User: The target is an XRE family transcriptional regulator from Bacillales, or possibly one domain of it. The binder is an antibody Fv, numbered sequentially along each chain.

Target: MPINGYPKFKSYLVEFGIRQEEVAEILGMSREKLNTILNGRRNADFSMSEIIVLADRFKWSPEDVDRIFFTQNVANMQR

Starting Fv: VH: EVQLQESGAELMKPGASVKISCKATGYDFTKHDMEWIKQRPGHSLEWIGEIVLRIGKLYYNEKVKGKVTFTADASSNTAYMQLSSLTSEDSAVYYCARRRIGLDYWGQGTTLTVSS VL: DIELTQSPATLSVTPGDSVSLSCRASQSVDRLLHWYQQKSHESPRLLIKYINNRASGIPSRFSGSGSGTDFTLSINSVETEDFGVYFCQQSSKMPYTFGGGTKLDIK

Computed backbone of the complex, before any changes:
């Protein structure tokens, strides 16, 4: 789970001009619930079934899914 | 309004090639996937493959390897499917369809008849 | 390839009847199962996406259910406009595949 929601997914949406309301429709959820998940509020996450739906829609490989949903940005971990 | 307009019916001889077009209007052509579906009389729908323009990738059903070629022209919002080395098994209605969530918009179908 | 088996092949009903159409997958397709309607001389139309999510403009008498390998399209109180052929489709694994269809006929 990312520390600050899903910034890589949000970046993907911006890059391809995909509106958050469209993602909410794809997942069958409210725009408010989606916004809570995307911004990491209240420890809200996507379910595995929701991630599968998104991976189908966006043609992500298993490696893409891991990068977007399960890998956190790491700053200065190595010295 | 989203519309997919396919090219007209084709009557072809065995061994020839044909190129079917699908012109998209009413949405951003480069942001959505386009799939091609074959329907022979008395048969179900068969997935031929898809064009994923936003990432520049093409996916073909292995059963059509070497028979089908997809191309697209973003300036005219038109996708193309070329079938080569035609046989009677290629006689069918061919649909283009947009995939956003499911296949939510379909072309009207292009009837291809291959006869000797 | 994932095989989708639809049953029955033909279903004859009177308007007002409620019906259920079956789609069985040869292996799990997770939630990636969709339903289409095709009327005579028309292109298919998306009815249900991801098992149970109605497409825009689809009447509430259509519903979907199921999981994994067994799926059902239900039509509560069939109307005359509903006659045609219904196909399920999986998008879990390429090549994507369709079922053989169930023809809904007037009795």
């Amino acid at each position: 789970m990312p520390i600050n929601g899903y910034p890589k997914f949000k970046s993907y949406l911006v890059e391809f001009g995909i509106r958050q309301e469209e993602v909410a429709e794809i997942l069958g959820m409210s725009r408010e619930k989606l916004n809570t998940i995307l911004n990491g509020r209240r420890n809200a996450d996507f379910s595995m079934s929701e991630i599968i739906v998104l991976a189908d829609r966006f043609k992500w490989s298993p490696e893409d899914v891991d990068r977007i949903f399960f890998t956190q940005n790491v700053a200065n971990m190595q010295r | 309004e989203v519309q997919l307009q396919e090219s007209g019916a084709e009557l072809m001889k065995p061994g020839a090639s044909v190129k079917i077009s699908c012109k998209a209007t009413g949405y951003d052509f480069t942001k959505h996937d386009m799939e091609w579906i074959k329907q022979r009389p008395g048969h179900s729908l068969e997935w031929i493959g898809e064009i994923v323009l936003r990432i520049g990738k093409l996916y073909y059903n292995e059963k059509v390897k070497g028979k089908v070629t997809f191309t697209a022209d973003a300036s005219s919002n038109t996708a193309y499917m070329q079938l080569s080395s035609l046989t009677s098994e290629d006689s069918a209605v061919y649909y283009c369809a947009r995939r956003r969530i499911g296949l939510d918009y379909w072309g009207q179908g292009t009837t291809l008849t291959v006869s000797s | 390839d994932i095989e989708l088996t639809q049953s029955p092949a033909t279903l004859s009903v009177t308007p007002g009847d409620s019906v259920s159409l079956s789609c069985r997958a040869s292996q799990s397709v997770d939630r990636l199962l969709h339903w289409y309607q095709q009327k005579s001389h028309e292109s298919p139309r998306l009815l249900i996406k991801y098992i149970n999510n109605r497409a825009s403009g689809i009447p509430s008498r259509f519903s979907g259910s199921g999981s994994g390998t067994d799926f059902t399209l239900s039509i509560n109180s069939v109307e005359t406009e509903d006659f045609g052929v219904y196909f399920c489709q999986q998008s879990s694994k390429m090549p994507y595949t369709f079922g053989g269809g169930t023809k809904l006929d007037i009795k």

Where does it sit?

Advisor: On a largely helical surface, where target E22 and E25 offer negative charge, R57 and K59 positive charge, and Y12, F16 and I26 bulky uncharged side chains. All structures and binding effects here are computed predictions, with no experimental measurements behind them. Each mutant is compared with the parent, the best design so far.

User: Heavy-chain V52 rests against target K59. Heavy-chain R100 forms salt bridges with target E22 and E25, and its backbone hydrogen-bonds to R57. How is binding affected by V52->I with R100->N?

Advisor: Negatively, in the prediction, and the mutant has no reliable pose. Removing a positive charge beside two glutamates is a plausible cause, but the bulkier isoleucine could also contribute.

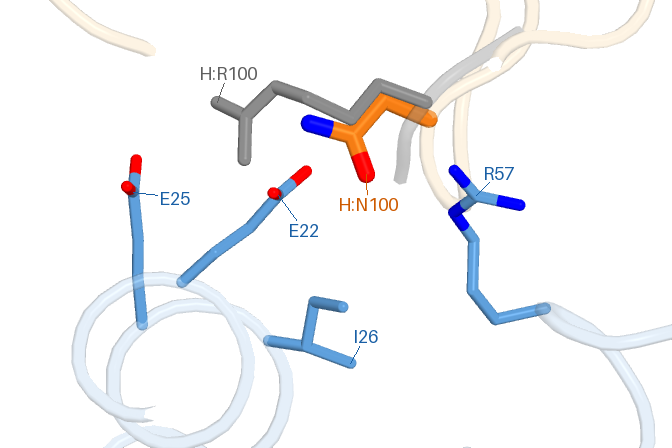
Heavy-chain R100->N overlaid on the parent's pose near target E22, E25, I26 and R57, with the old side chain gray, the new one orange and target residues blue. Dashes in these pictures mark polar contacts in a single prediction; the description keeps to bonds found in a majority of the models.

User: Heavy-chain R99 only grazes target R57. Does R99->K at least match the parent?

Advisor: No, it is predicted to fall short, with an uncertain placement. Lysine keeps the charge, and so faint a contact doesn't explain the loss.

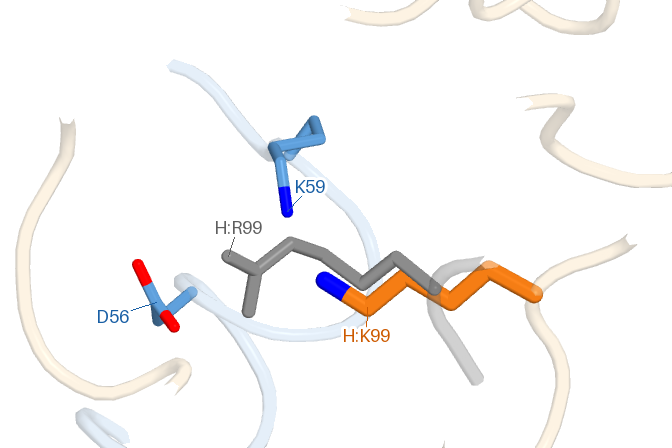
Heavy-chain R99->K with target D56 and K59.

User: Heavy-chain D33 forms a salt bridge with target K59. Is D33->E a favourable change?

Advisor: Yes, it is predicted to be favourable, and this becomes the parent. Glutamate bridges to both target R57 and K59, probably thanks to its extra methylene. Hydrogen bonds to the target backbone also appear, from heavy-chain K31 to E15, heavy-chain R100 to G17 and light-chain R31 to E25, while light-chain L32 leaves target D56.

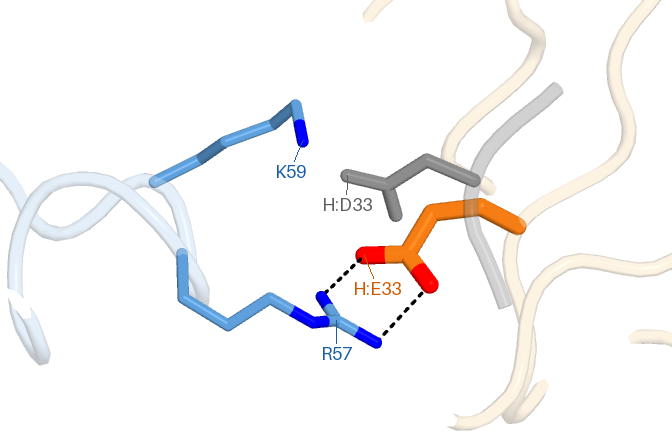
Heavy-chain D33->E with target R57 and K59.

User: Heavy-chain R54 hydrogen-bonds to target Y12 and the F58 backbone and lies against F16, though close to the like-charged R57. What does R54->Y do to binding?

Advisor: Predicted binding drops sharply, and no dependable pose emerges. A rigid ring probably cannot reproduce arginine's reach and multiple hydrogen-bond donors, which seem to outweigh the nearby repulsion.

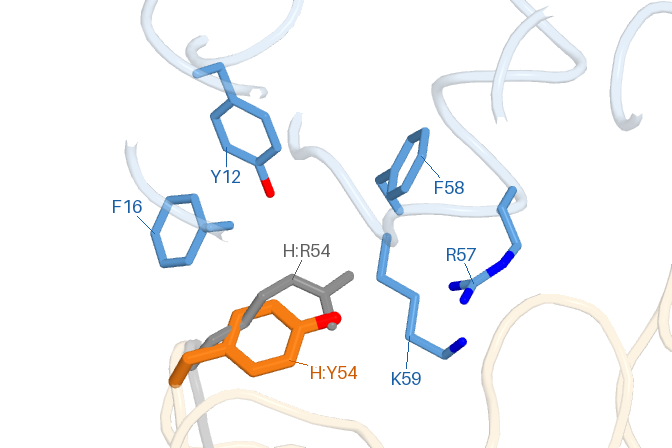
Heavy-chain R54->Y overlaid on the parent's pose near target Y12, F16, R57, F58 and K59.

User: Light-chain N53 sits against target E25. Is N53->Y at least as good as the parent?

Advisor: No, it is predicted to fall far short. There is no trustworthy pose to inspect, but the ring may be too large for the space beside that glutamate.

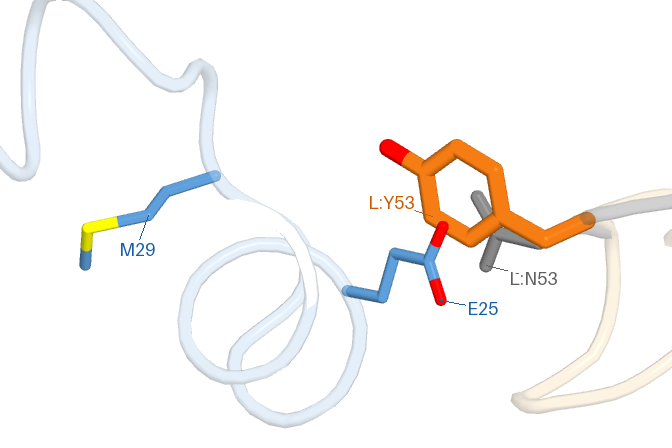
Light-chain N53->Y overlaid on the parent's pose near target E25 and M29.

User: Heavy-chain E33 pairs with target R57 and K59. Would E33->Y be favourable?

Advisor: No, it is predicted to be strongly unfavourable, leaving the placement unresolved. Tyrosine adds bulk and has no negative charge to offer those two basic residues, which likely accounts for it.

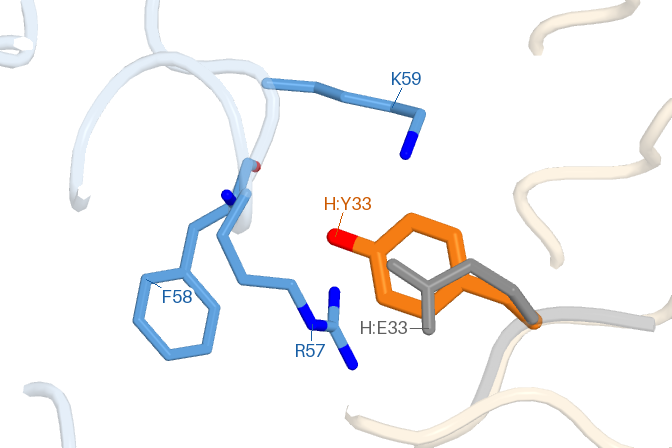
Heavy-chain E33->Y overlaid on the parent's pose near target R57, F58 and K59.

User: Heavy-chain K31 hydrogen-bonds to the target E15 backbone and touches F16. How does K31->R affect binding?

Advisor: It doesn't, really, in the prediction, so the parent keeps lysine. Arginine retains the contact with target F16 but drops the hydrogen bond, suggesting that bond contributes little.

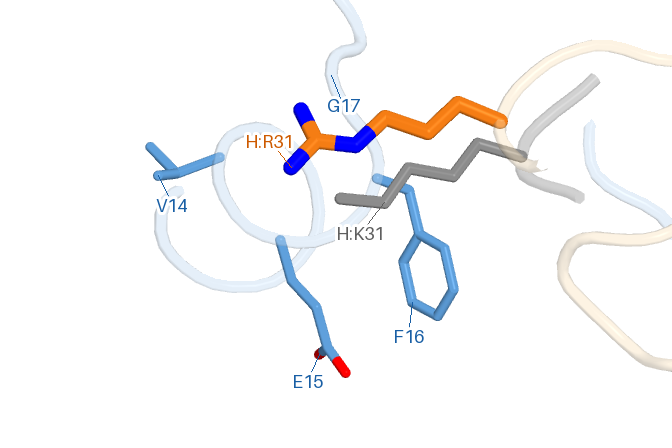
Heavy-chain K31->R with target V14, E15, F16 and G17.

User: Heavy-chain R54 contacts target Y12, F16 and F58, and light-chain Y50 lies against target E25 and I26. Does R54->N with Y50->R clear the parent's bar?

Advisor: No, predicted binding is far weaker, with no credible pose. Asparagine may be too short to reach R54's partners, and arginine may pack less well than the tyrosine ring. Their effects cannot be separated.

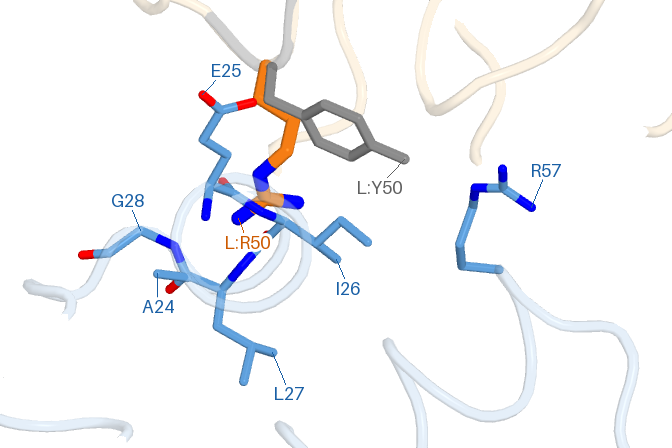
Light-chain Y50->R overlaid on the parent's pose near target A24, E25, I26, L27, G28 and R57.

User: Light-chain K49, a framework residue, forms a salt bridge with target E25. Is K49->V favourable?

Advisor: It is predicted to be neutral, and is not carried forward. Valine hardly reaches target E25, so the salt bridge appears dispensable, perhaps because water competes for such charges at an interface's edge.

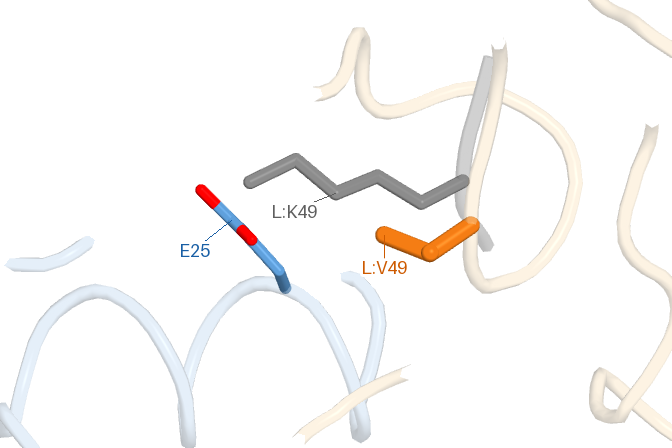
Light-chain K49->V with target E25.

User: Heavy-chain E50 pairs with target K59, and light-chain K49 with target E25. What happens to binding with E50->G and K49->Y together?

Advisor: It is predicted to weaken, and the pose becomes uncertain. Both charge pairs are removed. Since valine is tolerated at light-chain 49, suspicion falls on losing heavy-chain E50, but tyrosine's bulk could also be responsible.

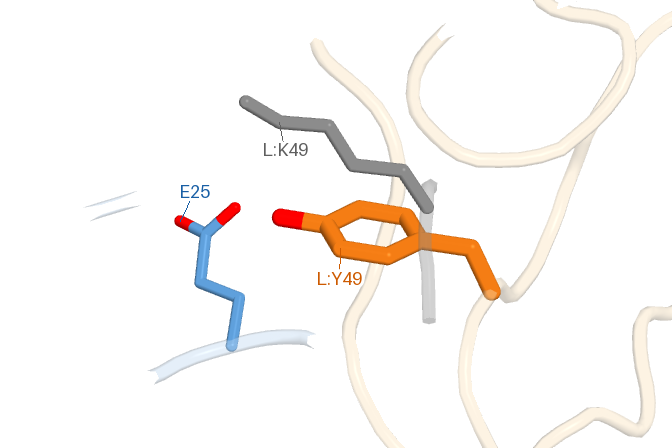
Light-chain K49->Y with target E25.

User: Heavy-chain I101, in CDR-H3, presses against target E22. Does I101->S hold up against the parent?

Advisor: Yes, it is predicted to surpass it by a wide margin, and becomes the parent. Serine only brushes target E22 and E25, and heavy-chain R100 loses its salt bridge to E22. However, light-chain Y50 gains a hydrogen bond to target E22, light-chain R31 meets I26, and light-chain L32 meets R57. Removing a bulky hydrophobic group from beside the acids probably lets the light chain settle more closely.

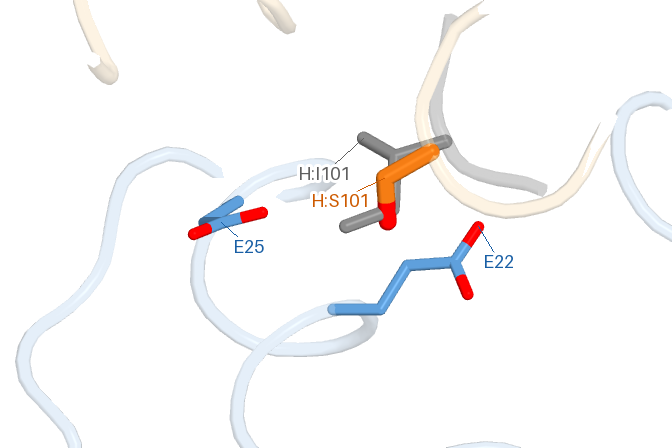
Heavy-chain I101->S with target E22 and E25.

User: Heavy-chain E33 still bridges target R57 and K59. Is going back with E33->D favourable in this parent?

Advisor: No, it is predicted to be very unfavourable. The pose shifts, and aspartate scarcely touches target K59. Heavy-chain I55 and Y59 lose that lysine too, and light-chain R31 loses its bond to the target E25 backbone. Heavy-chain R99 gains a salt bridge to target D56 but approaches the like-charged K59. Charge alone seems insufficient without glutamate's length.

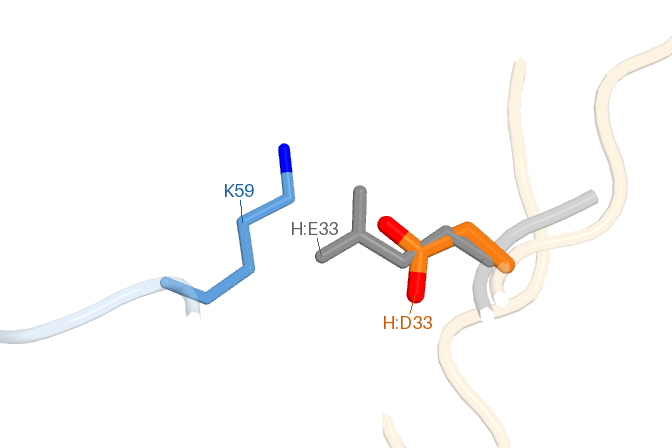
Heavy-chain E33->D with target K59, the parent overlaid on the mutant's pose.

User: Light-chain R31 hydrogen-bonds to the target E25 backbone and runs along I26, L27 and G28. How does R31->T affect binding?

Advisor: Very negatively, according to the prediction. The Fv shifts, leaving threonine in faint contact with target S49, I52 and V53. Heavy-chain R100 gains a salt bridge to target E25, but heavy-chain I55 and Y59 leave K59, and light-chain L32 leaves R57. Arginine's long reach to the backbone probably helps fix the Fv's orientation.

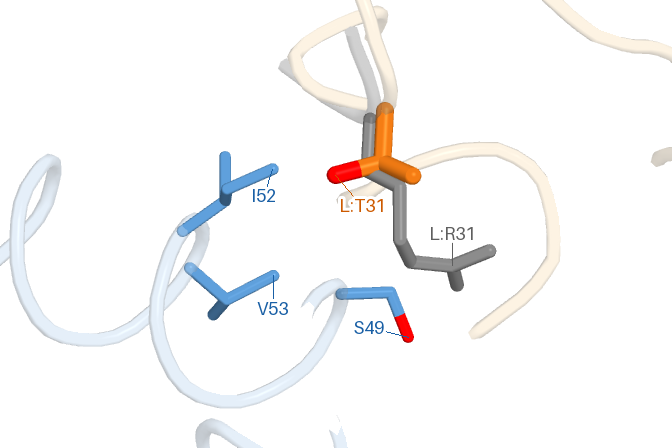
Light-chain R31->T with target S49, I52 and V53, the parent overlaid on the mutant's pose.

User: In CDR-L3, light-chain S91 has no consistent target contact, and light-chain M94 touches target K59. Is S91->D with M94->L at least the parent's equal?

Advisor: Yes, it is predicted to be better, and both substitutions enter the parent. Aspartate has no consistent contact either, and leucine only skims target K59. Heavy-chain R99 now lies against target R57, close to its charge and that of K59. Heavy-chain E33 loses its bridge to target K59, and light-chain Y50 loses a hydrogen bond to R57. These contacts don't explain the gain, and neither substitution can be credited alone.

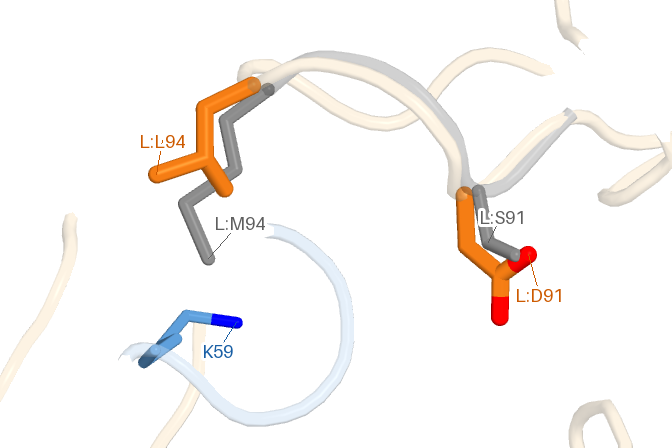
Light-chain M94->L and S91->D with target K59.

User: Light-chain Y50 hydrogen-bonds to target E22 and lies against E22, E25 and I26. Is Y50->W favourable?

Advisor: No, it is predicted to be unfavourable. Tryptophan covers the same residues but loses the hydrogen bond, and heavy-chain S101 loses one it now makes to target E22. New salt bridges, from heavy-chain R100 to target E22 and light-chain R31 to E25, don't compensate. Tyrosine's hydroxyl and smaller ring probably fit better.

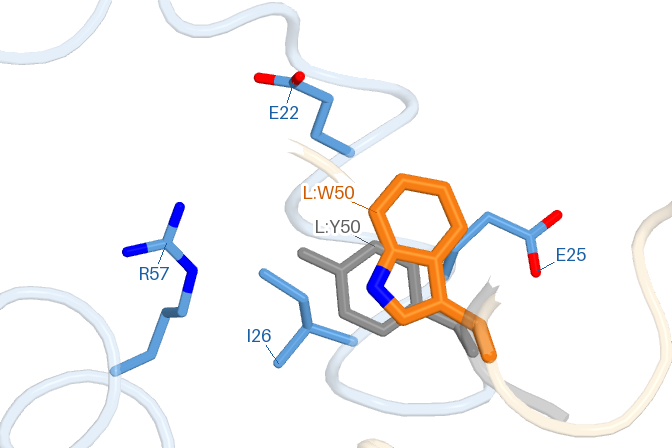
Light-chain Y50->W with target E22, E25, I26 and R57.

User: Heavy-chain E33 now pairs only with target R57. How does E33->Y affect binding in this parent?

Advisor: Again, predicted binding is far weaker. Tyrosine hydrogen-bonds to the target F58 backbone and rests on F58 and K59, but the salt bridge is gone. Heavy-chain I55 also leaves target K59, and heavy-chain R100 loses a bond to the F16 backbone. Ring packing seems a poor replacement for a well-placed carboxylate.

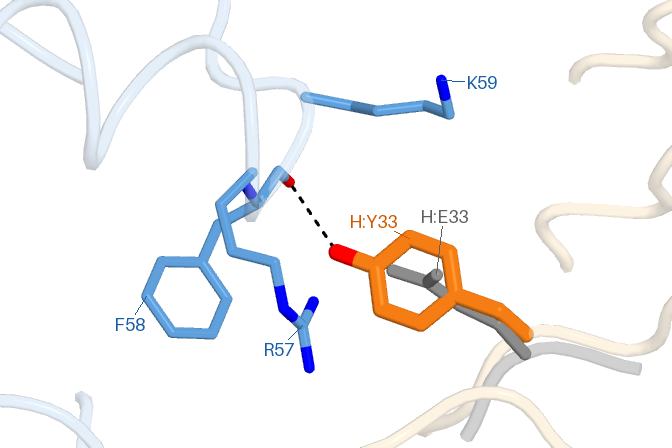
Heavy-chain E33->Y with target R57, F58 and K59.

User: Heavy-chain R54 contacts target Y12, F16 and F58. Heavy-chain R100 hydrogen-bonds to the target F16 and G17 backbone, touches E22, and bonds to R57 through its own backbone. Does R54->Q with R100->H match the parent?

Advisor: No, it is predicted to fall short. Glutamine keeps only the contact with target F16, histidine keeps only the backbone bond to R57, and heavy-chain I55 leaves K59. Both shorter side chains give up hydrogen bonds, so either or both could be responsible.

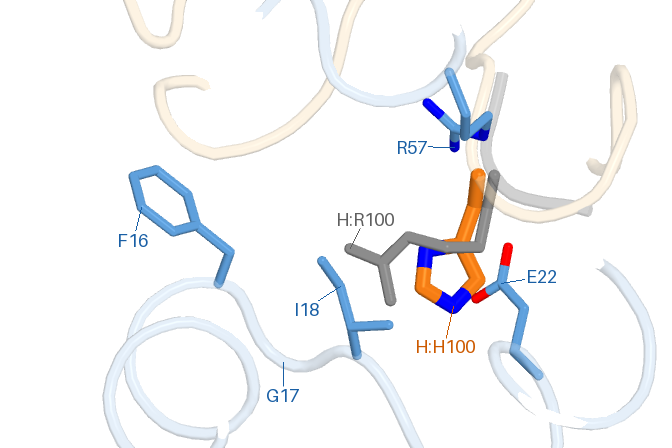
Heavy-chain R100->H with target F16, G17, I18, E22 and R57.

User: Light-chain R31 still bonds to the target E25 backbone and lines I26, L27 and G28. Is R31->V favourable?

Advisor: No, it is predicted to be highly unfavourable, with no convincing pose. Valine is short and branched like threonine, and its side chain cannot hydrogen-bond, so it probably cannot replace arginine's hold on that stretch.

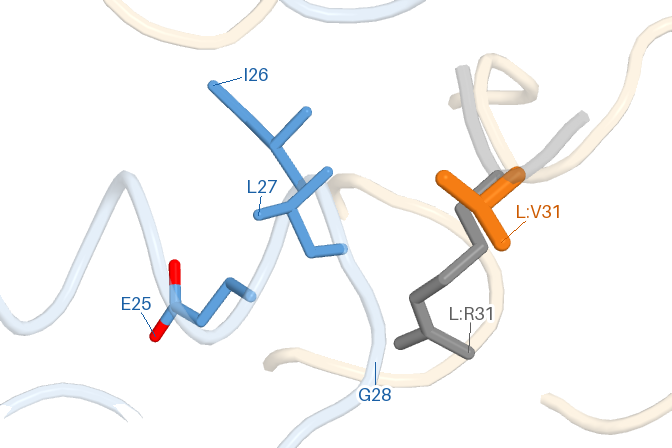
Light-chain R31->V overlaid on the parent's pose near target E25, I26, L27 and G28.

User: Which design is best overall?

Advisor: The one with heavy-chain D33->E and I101->S plus light-chain S91->D and M94->L. It is predicted to bind far better than the starting Fv, with a confidently modelled interface.

Its sequence: VH: EVQLQESGAELMKPGASVKISCKATGYDFTKHEMEWIKQRPGHSLEWIGEIVLRIGKLYYNEKVKGKVTFTADASSNTAYMQLSSLTSEDSAVYYCARRRSGLDYWGQGTTLTVSS VL: DIELTQSPATLSVTPGDSVSLSCRASQSVDRLLHWYQQKSHESPRLLIKYINNRASGIPSRFSGSGSGTDFTLSINSVETEDFGVYFCQQDSKLPYTFGGGTKLDIK

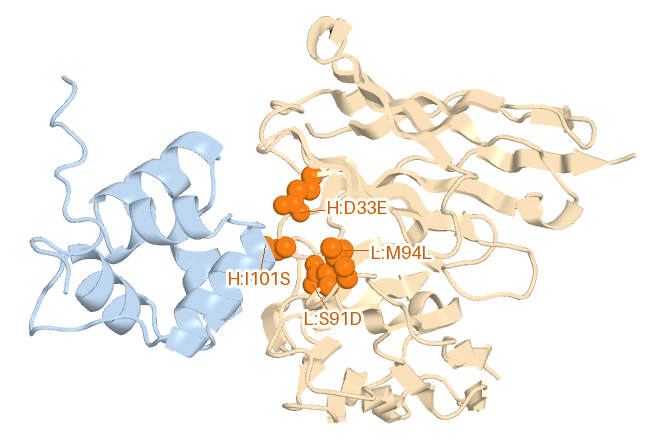
The whole final complex, with the target pale blue, the binder pale orange and the side chains that differ from the start as orange spheres.

User: What does this target want from a binder?

Advisor: At target R57 and K59, the predictions favour acids with enough reach. Heavy-chain 33 does best as glutamate, paired with R57. Heavy-chain E50 pairs with K59, although its contribution is not isolated.

They also favour long hydrogen-bond donors aimed at the target backbone: light-chain R31 at E25, and heavy-chain R54 at F58 and the Y12 side chain. Heavy-chain R100 plays a similar role at target F16 and G17, though it is only ever replaced alongside another residue.

Beside target E22, they favour a small polar serine at heavy-chain 101 and tyrosine at light-chain 50. Light-chain D91 and L94 are supported only as a pair, and heavy-chain 99 prefers arginine to lysine for unclear reasons. There is some freedom at heavy-chain 31, which accepts arginine, and light-chain 49, which accepts valine.

The predictions argue against shortening heavy-chain E33 or light-chain R31, placing a bulky hydrophobic residue at heavy-chain 101, and introducing large rings at heavy-chain 33 and 54 or light-chain 53, or a larger one at light-chain 50.